Client: The target is a hydrogenase maturation protease from an unclassified Synechococcus.

Target sequence: MAGVSADTWQRRHDLLIGWGNGLRQDDGVGLLIAERVEGWSRPGLEVLAIPQLTPELASRLAEAARVLFVDAALAAACPDPGWTLERLPGWSPGPQPLSHHASPSALLQLAGRLYGRTPPAWQLLVRAHSCELGTELTAATAALLPAALAAVGRWCGDA

Starting binder: SAAREAYSKGLRALLNYAEAGPDPRLRDRAERVVDRQIREAARAPGGEEVRRTLEDFRRKFFG

The predicted pose of the binder on its target:
């Protein structure tokens, strides 16, 4: 019978979380990328576009197959070509230092401590050139989107 | 609802401690906030499942 696909709802999905402030120009780039990727409608990928990371996400992280966090960063953290996609350190059982930051790392530690599991995790950072009040990206940050979106596409395919 | 608020506040305390790092004073503060939210969940209509969940989280996180 080809009715309900038990494999779909029982299988862990990839998770993309784009976050930031859409009223502060380039600080909204993570939201924009998430919205664009959601429009791809990729099977097995759940997309969240949210203003900030919340502790309730820890349970979703614990159940995800992989996670990609998408956010803006200042130039010092995001040198040429203006975006980076890197693996984040994982959580493992046993003694380990807690994260000091309100960050994907803190959420992964929370997930590990509360639920005993974290997914393999990556972070895509896109260089912000201005975060003044405004709903549009600067031209400089907007120019980075095709390459950043291509990197997300490659990440989705590497599953 | 009051139960949902207690859940969210308890989880927020755990996240804030994870963000701040291992400091005995910050740990004590987080534990006090979580314990308060466990009590608030116990008093809330329909809050028994939240209470049990927060108690489980407390043990897993600090135990």
């Amino acid at each position: 019978m080809a009715g309900v696909s038990a494999d779909t709802w029982q299988r862990r999905h990839d998770l993309l979380i784009g976050w930031g402030n859409g009223l502060r120009q380039d600080d909204g780039v993570g939201l924009l990328i998430a919205e664009r990727v959601e429009g791809w409608s990729r099977p097995g990928l759940e997309v969240l576009a949210i203003p900030q990371l919340t502790p309730e996400l820890a349970s979703r992280l614990a159940e995800a197959a992989r996670v990609l966090f998408v956010d803006a960063a200042l130039a010092a953290a995001c040198p040429d070509p203006g975006w980076t996609l890197e693996r984040l350190p994982g959580w493992s059982p046993g003694p380990q230092p807690l994260s000091h930051h309100a960050s994907p790392s803190a959420l992964l530690q929370l997930a590990g401590r509360l639920y005993g599991r974290t997914p393999p995790a990556w972070q895509l950072l896109v260089r912000a050139h201005s975060c003044e009040l405004g709903t549009e990206l600067t031209a400089a940050t907007a120019a980075l989107l095709p390459a950043a979106l291509a990197a997300v596409g490659r990440w989705c395919g590497d599953a | 609802s009051a139960a949902r608020e207690a859940y969210s506040k308890g989880l927020r305390a755990l996240l804030n401690y994870a963000e701040a790092g291992p400091d005995p004073r910050l740990r004590d503060r987080a534990e006090r906030v979580v314990d308060r939210q466990i009590r608030e969940a116990a008093r809330a209509p329909g809050g028994e499942e939240v209470r049990r969940t927060l108690e489980d989280f407390r043990r897993k996180f600090f135990g």

Consultant: Every structure and outcome we discuss is computed, not measured.

Client: Does the binder substitution F57Y strengthen or weaken the complex with the target?

Consultant: It is predicted to do neither, so the start remains the incumbent, our best design so far. F57, on binder helix 3, rests against target L114 and Y115. Tyrosine keeps that packing and adds a hydrogen bond to Y115, while binder K60 gains one to the L114 backbone. The extra bonds bring no evident benefit.

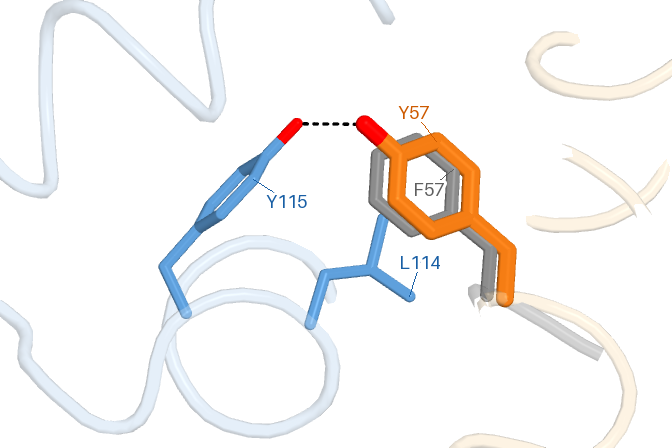
F57Y beside target L114 and Y115, with the old side chain gray, the new one orange and target residues blue. Each close-up shows one of several predicted models, with close polar atoms joined by dashes; the description keeps to bonds found in a majority of the models.

Client: How would you tag the L15I mutant: better, worse or tie?

Consultant: Worse, in the prediction. L15, on binder helix 1, nestles among target P55, A106, L107 and L110, and with isoleucine the binder cannot be placed reliably. The two side chains are the same size, so branching nearer the backbone probably spoils the fit.

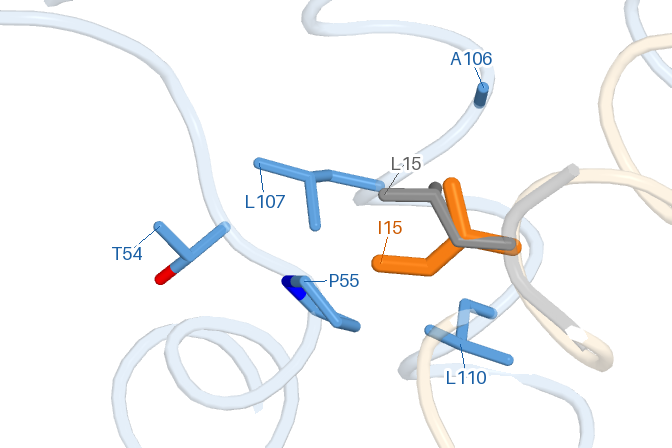
L15I overlaid on the earlier pose, with target T54, P55, A106, L107 and L110.

Client: Does L11T together with K60I sacrifice binding strength?

Consultant: Yes, predicted strength is sacrificed. In the incumbent, L11 on helix 1 lies against target P55 and E56, while K60 on helix 3 only grazes target R113 and L114. The mutant has no dependable pose. Losing leucine's nonpolar bulk is a plausible cause, but either substitution could be responsible.

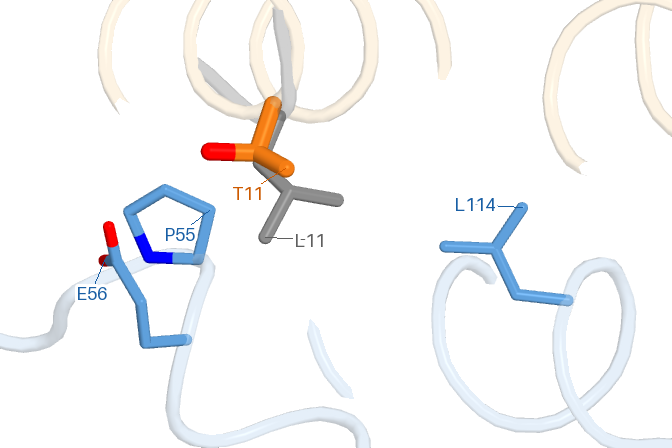
L11T overlaid on the earlier pose, with target P55, E56 and L114.

Client: Is binding to the target diminished in the F61R mutant?

Consultant: Yes, modelled binding is diminished. The ring of F61, on binder helix 3, contacts target L110, R113 and L114. Arginine would bring a positive charge beside two leucines and another arginine, which may be why no convincing arrangement emerges.

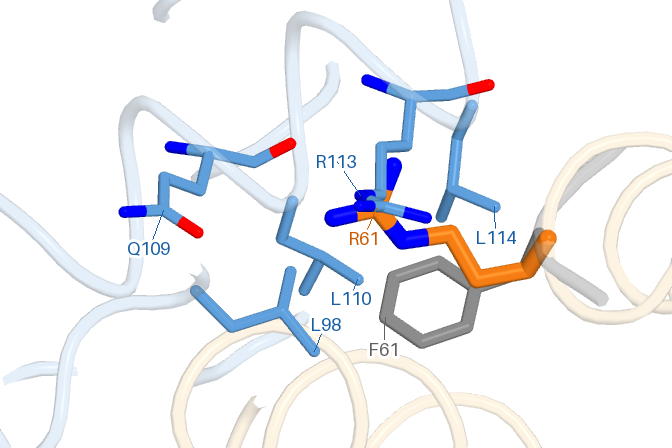
F61R overlaid on the earlier pose, with target L98, Q109, L110, R113 and L114.

Client: Tell me plainly whether F61E helps or harms binding.

Consultant: It harms predicted binding, and the pose is again uncertain. Glutamate could in principle pair with target R113, but it poorly replaces a ring against the leucines. With both charges failing, this position seems to need a nonpolar side chain.

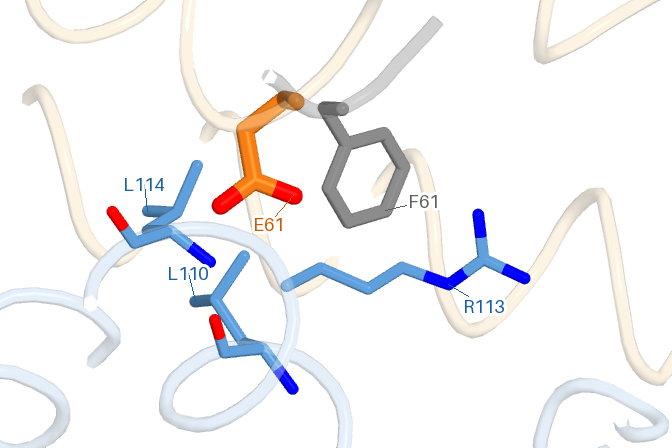
F61E overlaid on the earlier pose, with target L110, R113 and L114.

Client: Would you categorise L11V as affinity-enhancing, affinity-reducing or affinity-neutral?

Consultant: Affinity-reducing, as computed, with no trustworthy placement of the binder. Valine is shorter than leucine and less suited to a helix, so it may fail to maintain the packing against target P55 and E56.

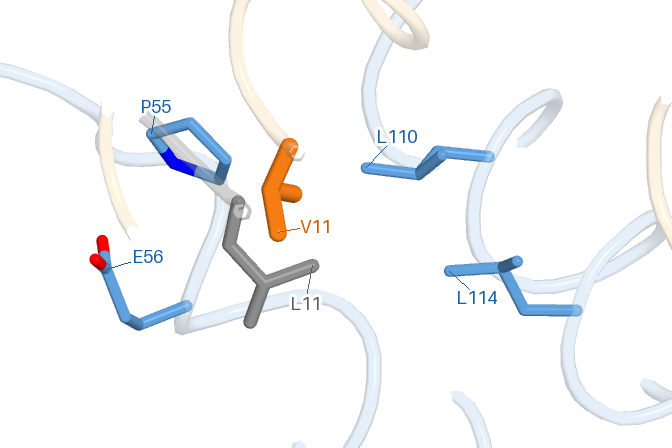
L11V with target P55, E56, L110 and L114.

Client: Does F57V strengthen or weaken the complex?

Consultant: It is expected to weaken it, and how the mutant would sit is unclear. Valine is nonpolar, but probably too small to cover target L114 and Y115 as an aromatic ring does.

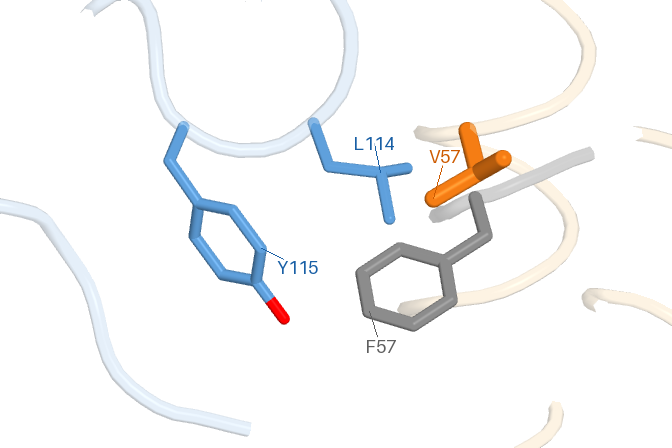
F57V with target L114 and Y115.

Client: Is the A18I mutant better, worse or a tie?

Consultant: Far better by prediction, and it becomes the incumbent. A18, on binder helix 1, reaches only target A106, whereas isoleucine also reaches Q109 and L110. It likely fills space that alanine leaves empty. Elsewhere, binder K60 gains a hydrogen bond to the backbone of target L114, while binder L14 loses contact with that residue.

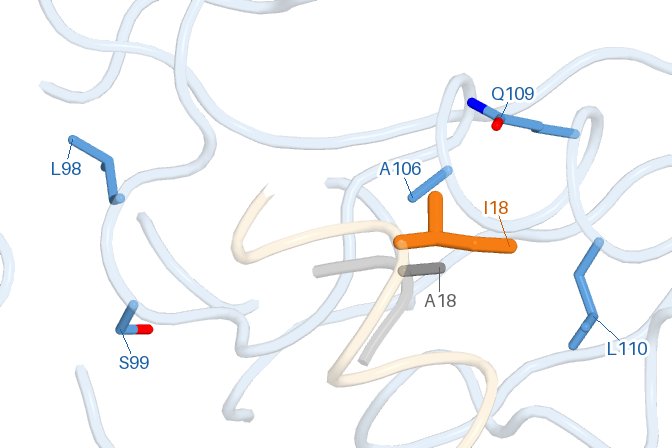
A18I with target L98, S99, A106, Q109 and L110.

Client: Does F57D, made on this new incumbent, sacrifice binding strength?

Consultant: Yes, a great deal of predicted strength is lost, and no reliable pose remains. Aspartate replaces the ring against target L114 and Y115 with a small charged group, probably both removing packing and making burial costly.

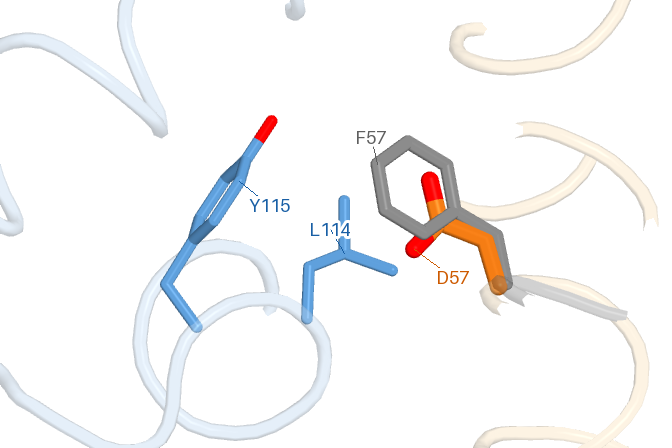
F57D overlaid on the earlier pose, with target L114 and Y115.

Client: Is binding diminished in the F61M mutant?

Consultant: No, it is predicted to be enhanced, so F61M joins A18I in the incumbent. Methionine gives up the ring's contact with target L110 but stays against R113 and L114, and its backbone forms a hydrogen bond to R113. A flexible, uncharged chain may fit this spot more easily.

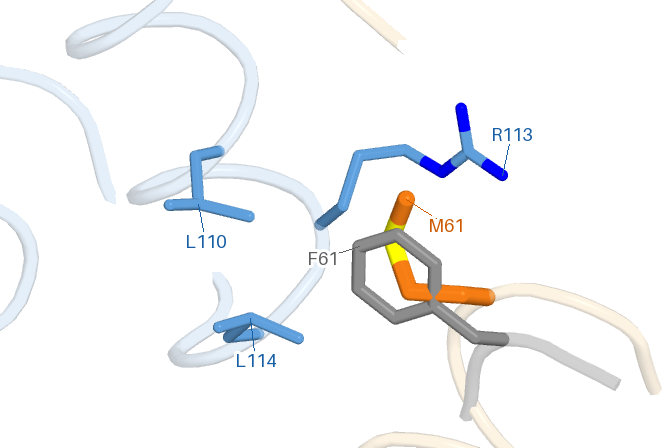
F61M with target L110, R113 and L114.

Client: Plainly, does F57Y help or harm binding in this background?

Consultant: Neither, really, as modelled, so the incumbent keeps F57. Tyrosine again preserves the packing on target L114 and Y115 and adds a hydrogen bond to Y115. That bond may merely repay the hydroxyl's lost bonds to water.

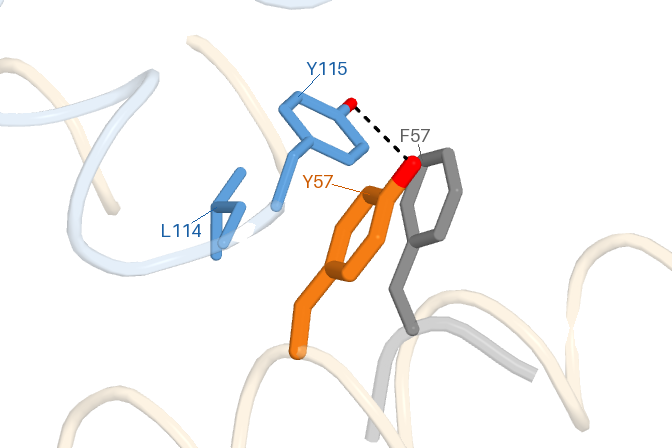
F57Y with target L114 and Y115.

Client: Categorise P22D combined with F57Y: affinity-enhancing, affinity-reducing or affinity-neutral.

Consultant: Affinity-enhancing in the prediction, and both substitutions enter the incumbent. P22, in a binder loop, has no lasting target contact, whereas aspartate forms a salt bridge with target R113. Binder I18 also gains contact with R113, binder M61 loses its backbone bond to it, and binder Y57 bonds to target Y115 as before. Since F57Y alone ties, P22D is the likelier contributor, though the two may act together.

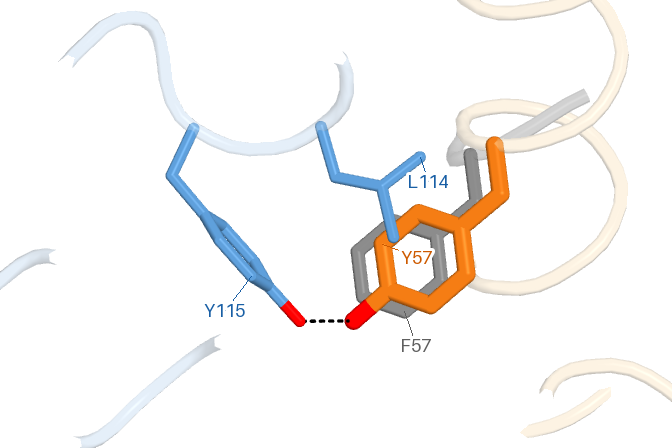
F57Y with target L114 and Y115.

Client: Does S8N strengthen or weaken the complex?

Consultant: It weakens the modelled complex, so serine stays. S8, on binder helix 1, hydrogen-bonds to target E56, which asparagine hardly contacts, perhaps because its longer side chain has the wrong geometry. Binder I18 also loses contact with target R113. Binder L14 regains its packing on target L114, and binder M61 its backbone bond to R113, apparently without compensating.

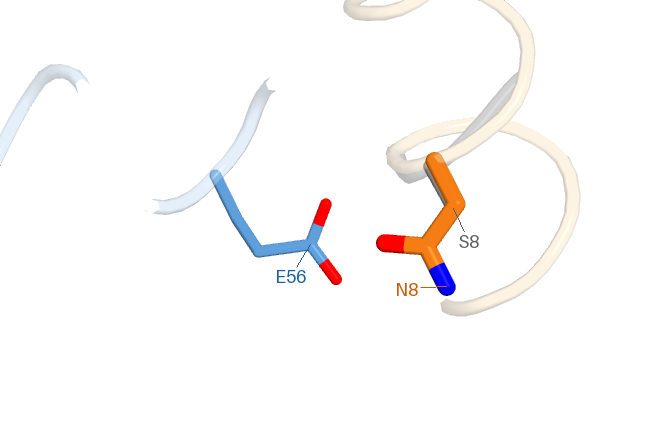
S8N with target E56.

Client: Which tag fits A20S: better, worse or tie?

Consultant: A predicted tie, leaving the incumbent unchanged. A20, on binder helix 1, only brushes target Q96 and L98, and serine makes no persistent contact. There seems to be little at stake in this exchange.

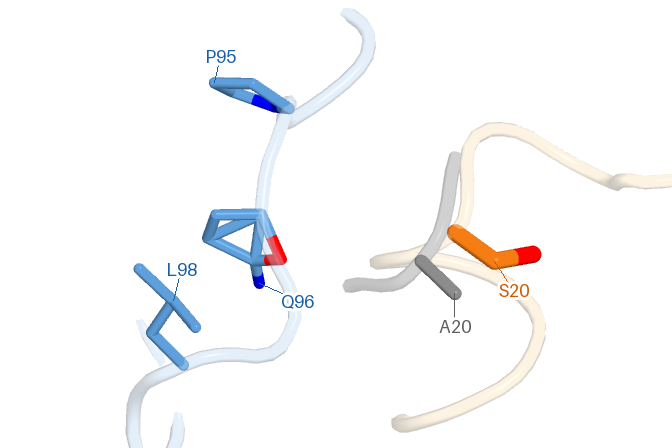
A20S with target P95, Q96 and L98.

Client: Does D22Q sacrifice binding strength?

Consultant: No, computed strength is preserved, and the incumbent keeps D22. Glutamine replaces the salt bridge to target R113 with a hydrogen bond. The backbones of binder K60 and M61 also gain bonds to R113, while binder I18 loses contact with it. A neutral polar partner therefore appears to serve about as well as a charged one.

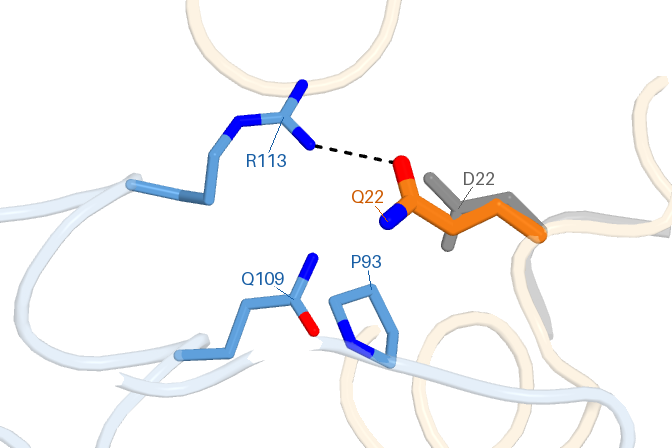
D22Q with target P93, Q109 and R113.

Client: Is binding diminished in the I18N mutant?

Consultant: Yes, greatly diminished in the prediction. Isoleucine lies against target A106, Q109, L110 and R113. Asparagine keeps only the Q109 packing and hydrogen-bonds to R113, while binder M61 picks up contact with L110. Those additions apparently cannot replace isoleucine's nonpolar cover of A106 and L110.

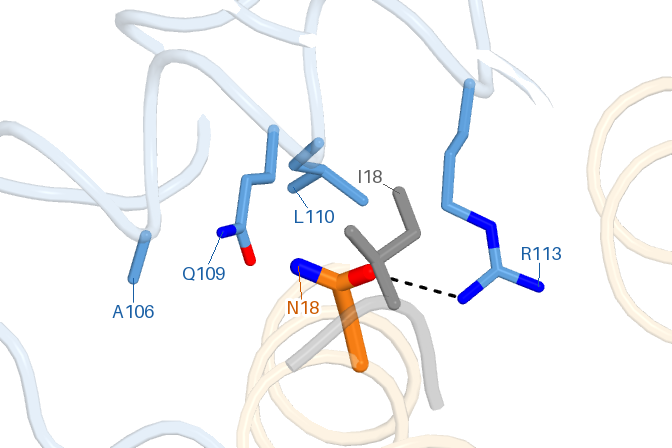
I18N with target A106, Q109, L110 and R113.

Client: Which design is best overall?

Consultant: The one carrying A18I, P22D, F57Y and F61M. It is predicted to bind far better than the start, with a confidently modelled interface.

Final binder: SAAREAYSKGLRALLNYIEAGDDPRLRDRAERVVDRQIREAARAPGGEEVRRTLEDYRRKMFG

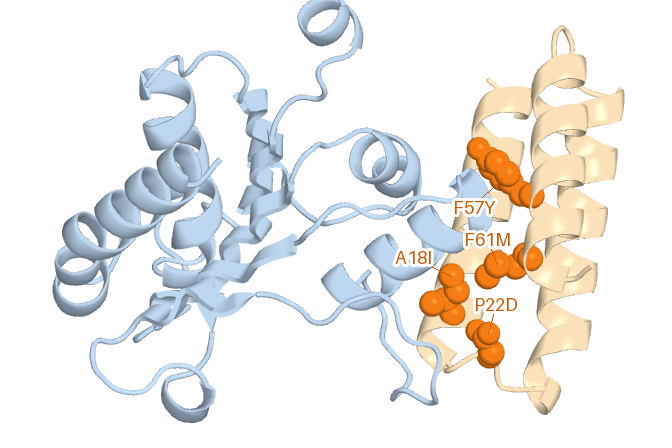
The whole final complex, with the target pale blue, the binder pale orange and side chains that differ from the start as orange spheres.

Client: What does this target want from a binder?

Consultant: The predictions favor well-fitted nonpolar side chains over target P55, A106, L107, L110 and L114. On binder helix 1, that means leucine at 11 and 15, and isoleucine at 18, the source of the largest gain. On helix 3, they favor phenylalanine or tyrosine at 57, against target L114 and Y115, and methionine at 61, beside target R113. The favored polar contacts are binder S8 with target E56, and aspartate or glutamine at binder position 22 with target R113.

In the binder, the predictions argue against valine at 11, isoleucine at 15, small side chains at 57, either charge at 61, and asparagine at 8 or 18. They also suggest that an extra hydrogen bond is a poor trade for good nonpolar packing.